An aspartate sits at the end of a helix, with an arginine on one side and a proline-rich loop on the other. It marks the middle of our site on the FaeA-like protein from Haladaptatus, and our binder is an antibody Fv. Every structure and every change in binding here comes from a computer prediction, not from an experiment.

Here is the target: MVTGEPTIETKEIVAAIRDAPAPVVNTRYLADEFDTTIERMKNRLTELVEEGVLEHTEARNRGHLWWLSVETEMES

And here is the starting antibody: VH: QVQLVQSGAEVKKPGASVKVSCKASGYTFTDYFMHWVRQAPGQGLEWMGRINIAFGRTKYAPRLQDRVTMTRDTSTSTVYMELSSLRSEDTAVYYCARGRRGQLEYWGQGTTVTVSS VL: DVVMTQSPLSLPVTLGQPASISCKSSQSLVVFFGYQALNWFQQRPGQSPRRLIYEASKRASGVPDRFSGSGSGTDFTLKISRVEAEDVGVYYCMQNLQTPYTFGQGTRLEIK

A model of the two together, with the target as the first chain:
């Protein structure tokens, strides 16, 4: 049931990562920014990785890390 | 080149509201956040909040959260900051500022708001 | 909130002499990969603030190389190697690790 849950738009996530204090963020940083759960945010960010908007890795002691792809960084 | 041009000085009575504008040019308006910072006479700088231009989502300093509203108009590339229930301690110069990673690289010229009875 | 503490608050300096301003934070400003959420601003009399240093040690575009930033964690320093007349103003450190962003009290630099 997805009624009433708005999709967080790509541009909004890109702008939030661009304004973060480092070029790499964890899932919690963005979940807090958009007032959503870590699970929902991770799912959305995974979609953006599949679309080539973001890059992703899982780091020991830091969980999932996300950053803008080169293509997205070059957009303005 | 990036420019942030703010509206002119305001004089207000206690209890009134003020709305300051900040018009952006020289960059893609929706790609960045806009921040507001104020400075009371002879005092330091106080961060008030920021707005995600693309989404319209705001975060405000807890001290001001009940009285401040930030909005934007993407058709005119303009950000607004409204402060309600004004008090004499709200007398300050109000700045808009933009920067990557919240580093506040570009600043408006400032808008003086004077609250006096 | 992160508390930012500057010292000194008033700094009279002879032209051509060095100046040093300390900024201490109530918690570490280190972010992923060693990024540091510490910035320095200059505000000349009657002007808007101007960013001097970002990420603790990186000079902003157009800032003379006599300005340098250093430090790590909670302890940061802004140095001016040789003070010029145009350097008169108030200097602020700011953390942008977390909202609300917070500034130091300011250091007023004056020429003796």

Heavy-chain residues carry the prefix H:, light-chain residues L:, and target residues none. Numbering runs sequentially along each chain, without any antibody scheme.

Our aspartate is Asp19. At the start, the heavy chain covers its helix and the neighbouring Glu33, Phe34 and Asp35, while the light chain lies along the loop from Pro21 to Val24. Each variant is built on, and compared with, the best design so far, which we call the baseline.

## Variant 1: CDR-H1 and CDR-H3

We begin with H:Phe33Tyr + H:Arg100Phe on the binder: predicted binding goes up against the start.

H:Arg100 forms a salt bridge with Glu73, but it also holds its positive charge close to Arg18. Phenylalanine gives up both and only grazes Arg18 and Asp19. At H:33, the old ring rests against Ala15, Ala16 and Asp19, the new one mainly against Asp19. Relief of charge repulsion is a plausible explanation, though we cannot divide the credit. Both edits enter the baseline.

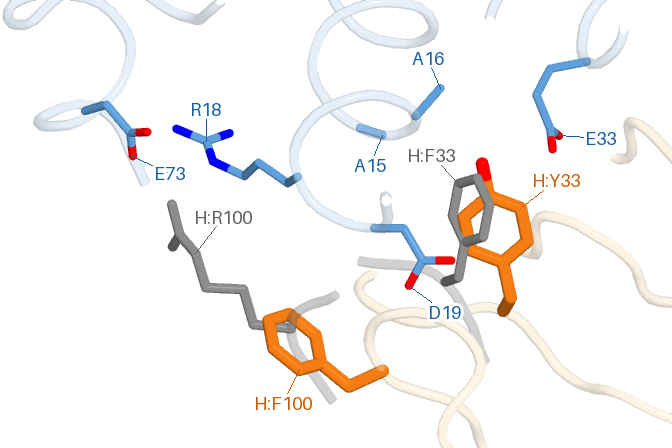
H:Phe33Tyr + H:Arg100Phe near Arg18, Asp19, Glu33 and Glu73, with old side chains gray, new ones orange and target residues blue. Each close-up shows one of several predicted models, with close polar atoms joined by dashes; the description keeps to bonds found in a majority of the models.

## Variant 2: CDR-L1 and CDR-L3

In terms of predicted binding, L:Phe32Leu + L:Asn96Val is a step backward from the baseline.

L:Phe32 lies across Val24, Val25, Asn26 and Leu65. Leucine keeps Val24 and Leu65 and reaches Arg62, but lets go of the others. In CDR-L3, L:96 only brushes Pro21 either way. The broad ring may cover this patch better, although either edit could be responsible. We keep neither.

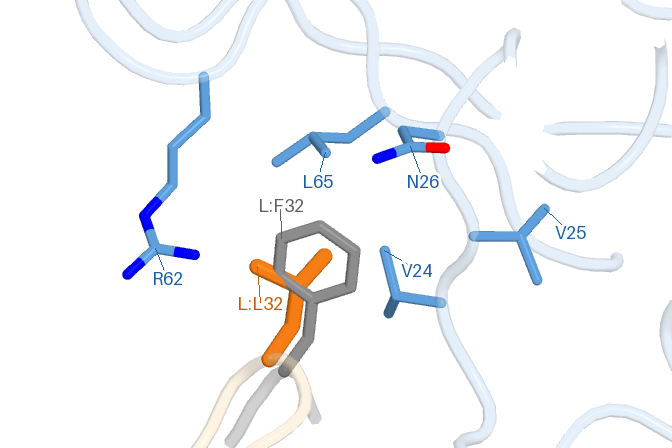
L:Phe32Leu beside Val24, Val25, Asn26, Arg62 and Leu65.

## Variant 3: H:99 in CDR-H3

Swapping in H:Gly99Asn is expected to make the antibody a stronger binder.

Glycine, with no side chain, hardly reaches Asp19. Asparagine settles against it and hydrogen-bonds to the backbone of Arg18, so a small amide seems to suit this polar helix end. The pose also shifts: H:Asp31 gains a salt bridge with Lys11 and H:Tyr32 meets Arg18, while H:Arg57 loses its bridge to Glu12. Some of the benefit may come from that rearrangement. The edit joins the baseline.

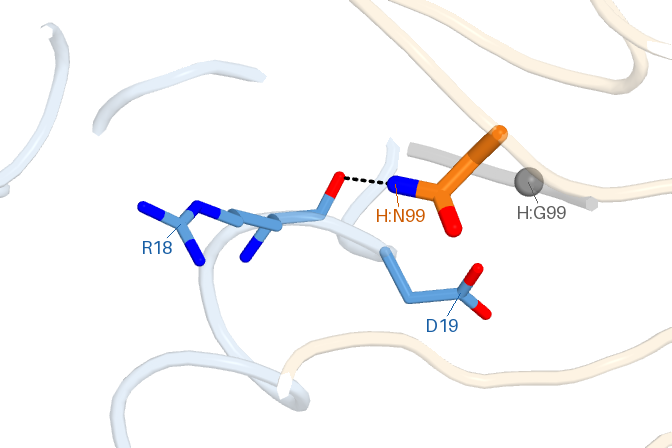
H:Gly99Asn beside Arg18 and Asp19, with the old binder laid onto the new pose.

## Variant 4: H:28 and H:33 in CDR-H1

Under H:Thr28Val + H:Tyr33Glu, modelled binding is far worse.

H:28 stays at the fringe, near Lys11. H:Tyr33, by now, touches Ala15, Ala16 and Asp19 and hydrogen-bonds to the target's Glu33. Glutamate loses that bond and puts a negative charge beside Asp19, and the hydrogen bonds from CDR-H3 rearrange. Acid facing acid is the likely problem, though the pair does not isolate it. The baseline stands.

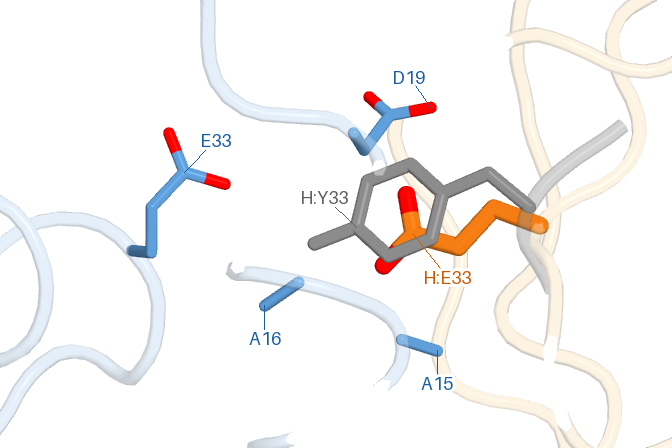
H:Tyr33Glu among the target's Ala15, Ala16, Asp19 and Glu33.

## Variant 5: L:31 in CDR-L1

L:Val31Met seems to diminish predicted affinity sharply.

Valine and methionine both sit against Pro21 and Ala22, so the local contacts do not explain the drop. Further off, H:Gln103 loses its hydrogen bonds to Asp19, and H:Asn99 switches its bonding from Arg18 to Asp19. Perhaps the longer side chain fits poorly against this loop. We stay with valine.

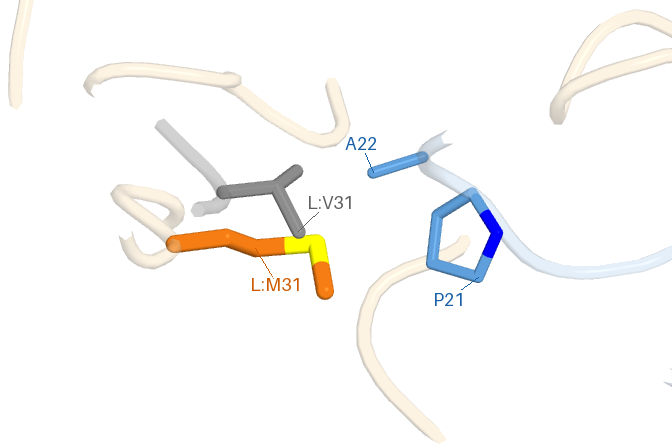
L:Val31Met next to Pro21 and Ala22.

## Variant 6: H:55 in CDR-H2

Now we modify the binder through H:Phe55Ser, and its computed affinity rises.

Phenylalanine touches Glu12 and Phe34, whereas serine keeps only Glu12. A small polar group may be a better neighbour for that carboxylate than a bulky ring. CDR-H3 adjusts too: H:Asn99 takes over hydrogen bonding to Asp19 from H:Gln103, H:Phe100 leans on Arg18, and H:Arg101 bonds to Arg18 backbone to backbone. We carry serine forward.

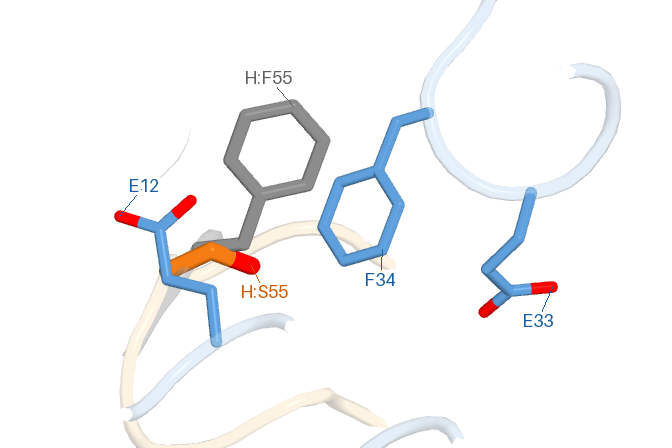
H:Phe55Ser with Glu12, Glu33 and Phe34.

## Variant 7: H:55 again

With H:Ser55His on the binder, predicted binding is down against the new baseline.

Histidine touches Glu12 just as serine does, so the contacts offer no clear reason. Still, both rings tried here fare worse than serine, which suggests that small size matters. Serine stays.

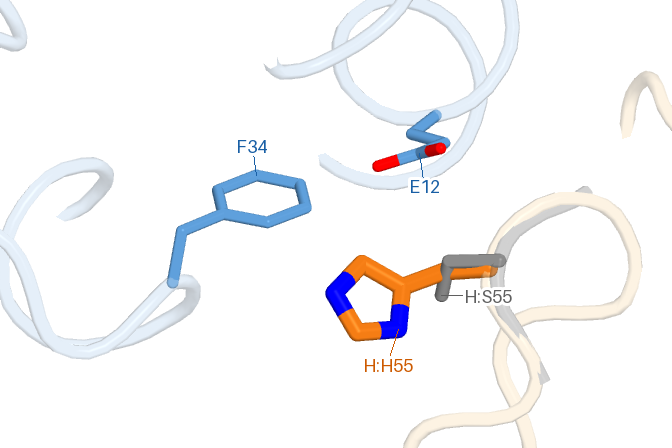
H:Ser55His near Glu12 and Phe34.

## Variant 8: H:101 in CDR-H3

For modelled binding, H:Arg101Lys is a step back.

Lysine preserves the backbone hydrogen bond with Arg18 and the contact with Pro23, but loses the salt bridge to Glu73. Notice that the charge is unchanged. What probably counts is arginine's longer reach and its broad guanidinium group, so well shaped for a carboxylate. We keep arginine.

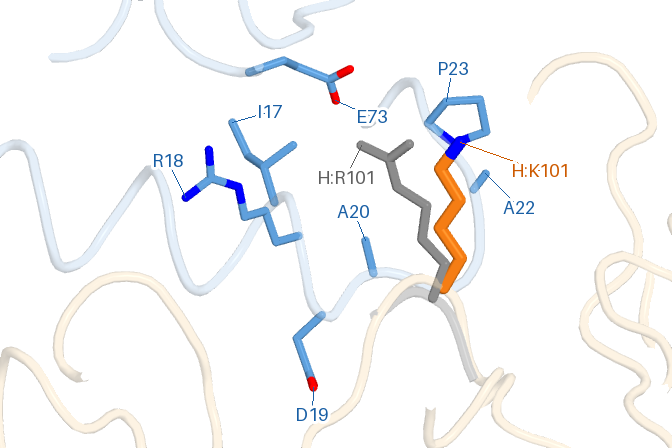
H:Arg101Lys with Arg18, Pro23, Glu73 and their neighbours.

## Variant 9: H:100 in CDR-H3

Swapping in H:Phe100Gln is predicted to leave us with a weaker binder.

The phenylalanine ring lies against Arg18, which glutamine scarcely reaches. H:Asp31 also loses its backbone hydrogen bond to Arg18, and H:Arg57 its salt bridge with Asp35. An aromatic face is a good partner for arginine, so the ring may offer more than the mere absence of positive charge. Phenylalanine remains.

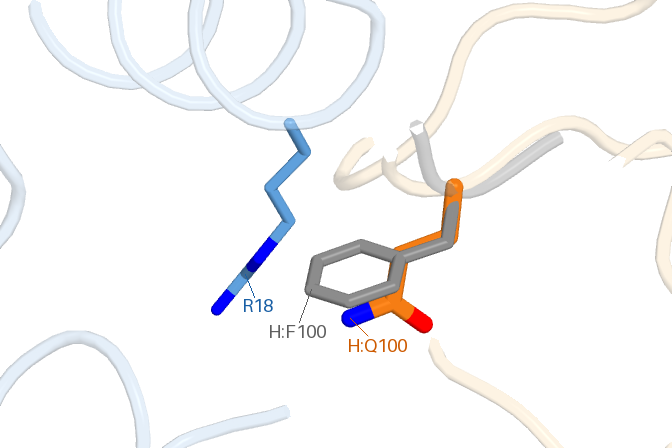
H:Phe100Gln beside Arg18.

## Variant 10: L:33 in CDR-L1

Under L:Phe33Leu, computed binding is essentially unaffected.

Leucine covers Val24 and Leu65 as phenylalanine does, and elsewhere H:Thr30 picks up a hydrogen bond to Lys11. This hydrophobic patch apparently does not need a ring at L:33. With no clear gain, the baseline is unchanged.

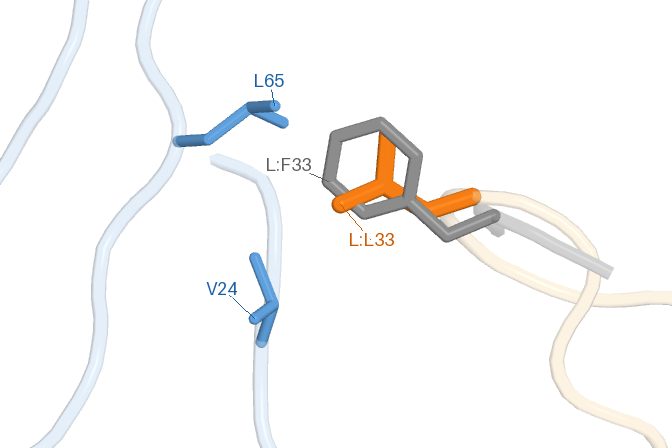
L:Phe33Leu against Val24 and Leu65.

## Variant 11: H:50 in CDR-H2

H:Arg50Gln seems to leave predicted affinity about intact.

That may surprise you, because arginine forms salt bridges with Asp19 and Glu33, and glutamine makes only glancing contact with them. However, H:Lys59 gains a bridge to Glu33, which may compensate. Charged groups also pay a price for leaving water, so a salt bridge can be worth less than it looks. The baseline keeps arginine.

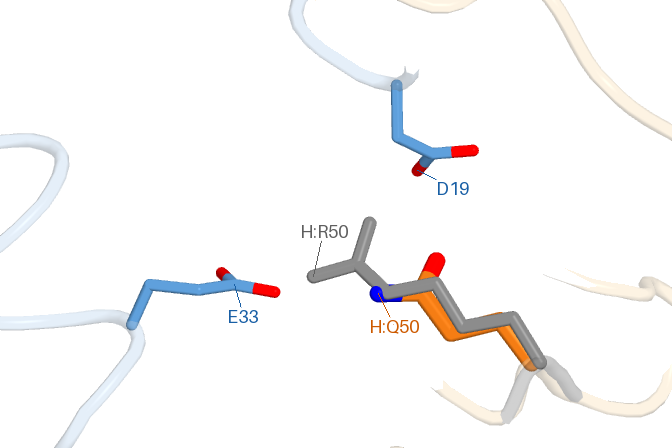
H:Arg50Gln facing Asp19 and Glu33.

## Variant 12: L:33 again

We modify the binder through L:Phe33Tyr, and its modelled affinity holds roughly steady.

Tyrosine keeps Leu65 and trades Val24 for Arg62. Phenylalanine, leucine and tyrosine all reach Leu65 and all fare similarly, which suggests a tolerant position. We do not adopt the edit.

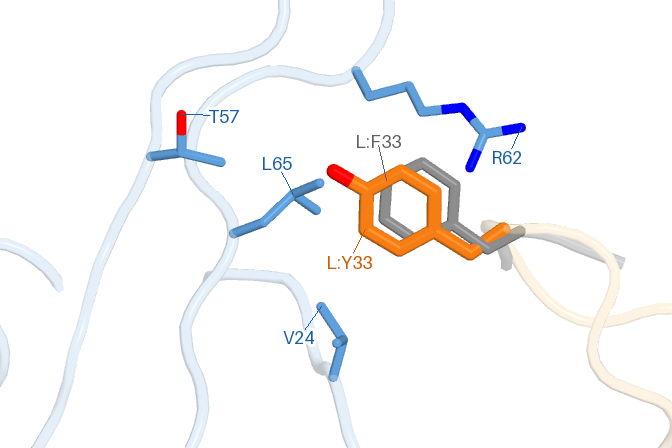
L:Phe33Tyr among Val24, Thr57, Arg62 and Leu65.

## Variant 13: H:101 again

Put H:Arg101Ile on the binder, and predicted binding goes down.

Isoleucine only skims Arg18, Ala20 and Pro21. The Glu73 salt bridge goes, as do the Pro23 contact and the backbone bond to Arg18 that lysine retains. CDR-H2 gains contacts with Glu12, evidently without making up the difference. Both replacements at H:101 lose Glu73, which strengthens the case for that bridge. Arginine stays.

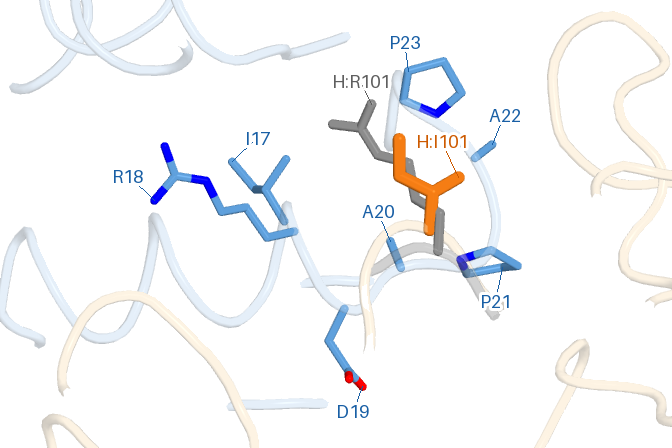
H:Arg101Ile along the target stretch from Ile17 to Pro23.

## Variant 14: H:99 again

In terms of computed binding, H:Asn99His is a large step backward.

Like asparagine, histidine touches Asp19 and hydrogen-bonds to it, and it even adds a bond to that residue's backbone. But H:Arg101 loses its salt bridge with Glu73. The bulkier ring may disturb the loop, a reminder that an extra local bond need not improve the whole interface. We retain asparagine.

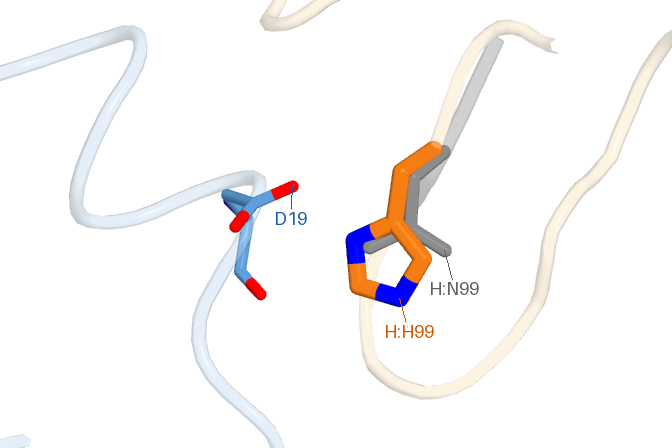
H:Asn99His next to Asp19.

## Variant 15: L:35 in CDR-L1

Swapping in L:Tyr35Met is expected to give an about equally good binder.

Tyrosine rests on Ala22 and Pro23, and methionine on Pro23 alone. L:Val31 picks up Ala22, while L:Phe33 slips off Leu65. A flexible nonpolar side chain seems an adequate substitute against the proline, but the baseline keeps tyrosine.

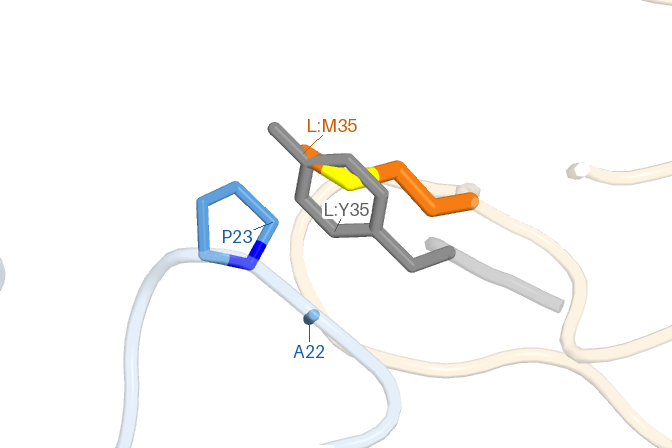
L:Tyr35Met beside Ala22 and Pro23.

## Variant 16: L:101 in CDR-L3

Under L:Tyr101Asp, predicted binding is about the same.

Tyrosine has only marginal contact with Asp19, and the new aspartate has no consistent target contact at all. Elsewhere, L:Ala37 comes against Pro21. The added negative charge presumably sits too far from Asp19 to matter much. We leave the baseline alone.

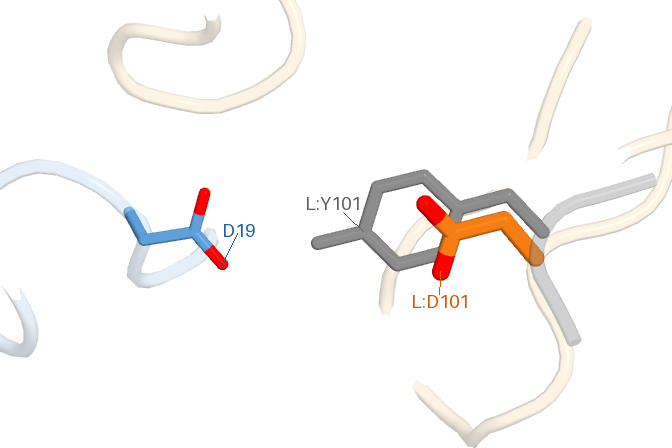
L:Tyr101Asp shown with Asp19.

## Variant 17: H:32 and H:33 in CDR-H1

H:Tyr32Asn + H:Tyr33Phe seems to diminish modelled affinity.

H:Tyr32 lies against Arg18 and hydrogen-bonds to Ser76, whereas asparagine merely grazes Ala15 and Arg18. At H:33, phenylalanine keeps Ala15, Ala16 and Asp19 but has no hydroxyl to offer the target's Glu33. Either loss could matter, and new CDR-H2 contacts with Glu12 do not appear to offset them. Both tyrosines stay.

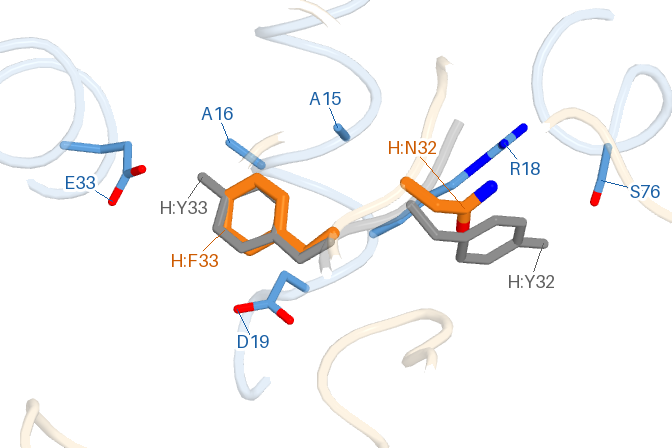
H:Tyr32Asn + H:Tyr33Phe with Ala15, Ala16, Arg18, Asp19, Glu33 and Ser76.

## What this target wants

The best design overall is variant 6, which carries H:Phe33Tyr + H:Phe55Ser + H:Gly99Asn + H:Arg100Phe. It is predicted to bind far better than the start, and its interface is modelled with confidence.

Here is its sequence: VH: QVQLVQSGAEVKKPGASVKVSCKASGYTFTDYYMHWVRQAPGQGLEWMGRINIASGRTKYAPRLQDRVTMTRDTSTSTVYMELSSLRSEDTAVYYCARNFRGQLEYWGQGTTVTVSS VL: DVVMTQSPLSLPVTLGQPASISCKSSQSLVVFFGYQALNWFQQRPGQSPRRLIYEASKRASGVPDRFSGSGSGTDFTLKISRVEAEDVGVYYCMQNLQTPYTFGQGTRLEIK

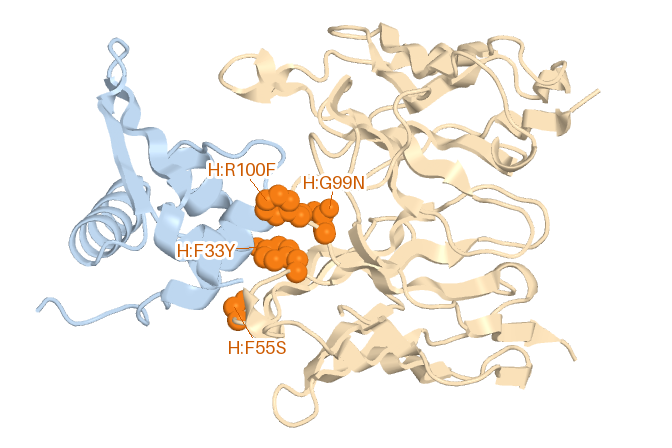
The whole final complex, with the target pale blue, the binder pale orange and side chains that differ from the start as orange spheres.

So we come back to Asp19 and its neighbour Arg18. The predictions favor a CDR-H3 that holds both: a compact amide at H:99 for Asp19, an uncharged aromatic ring at H:100 for Arg18, and an arginine at H:101 that bonds to the Arg18 backbone and reaches Glu73. They also favor tyrosines at H:32 and H:33, though that evidence comes only from paired edits, and a small serine at H:55 beside Glu12.

Along the proline-rich loop and Leu65, they favor nonpolar cover from the light chain, with valine at L:31 and, less certainly, phenylalanine at L:32. L:33, L:35, L:101 and even the salt-bridging H:50 tolerate the replacements tried.

The things to avoid, by these predictions, are extra bulk at H:99 or L:31, a ring at H:55, a shorter side chain at H:101, and probably an acid at H:33, where it would face Asp19.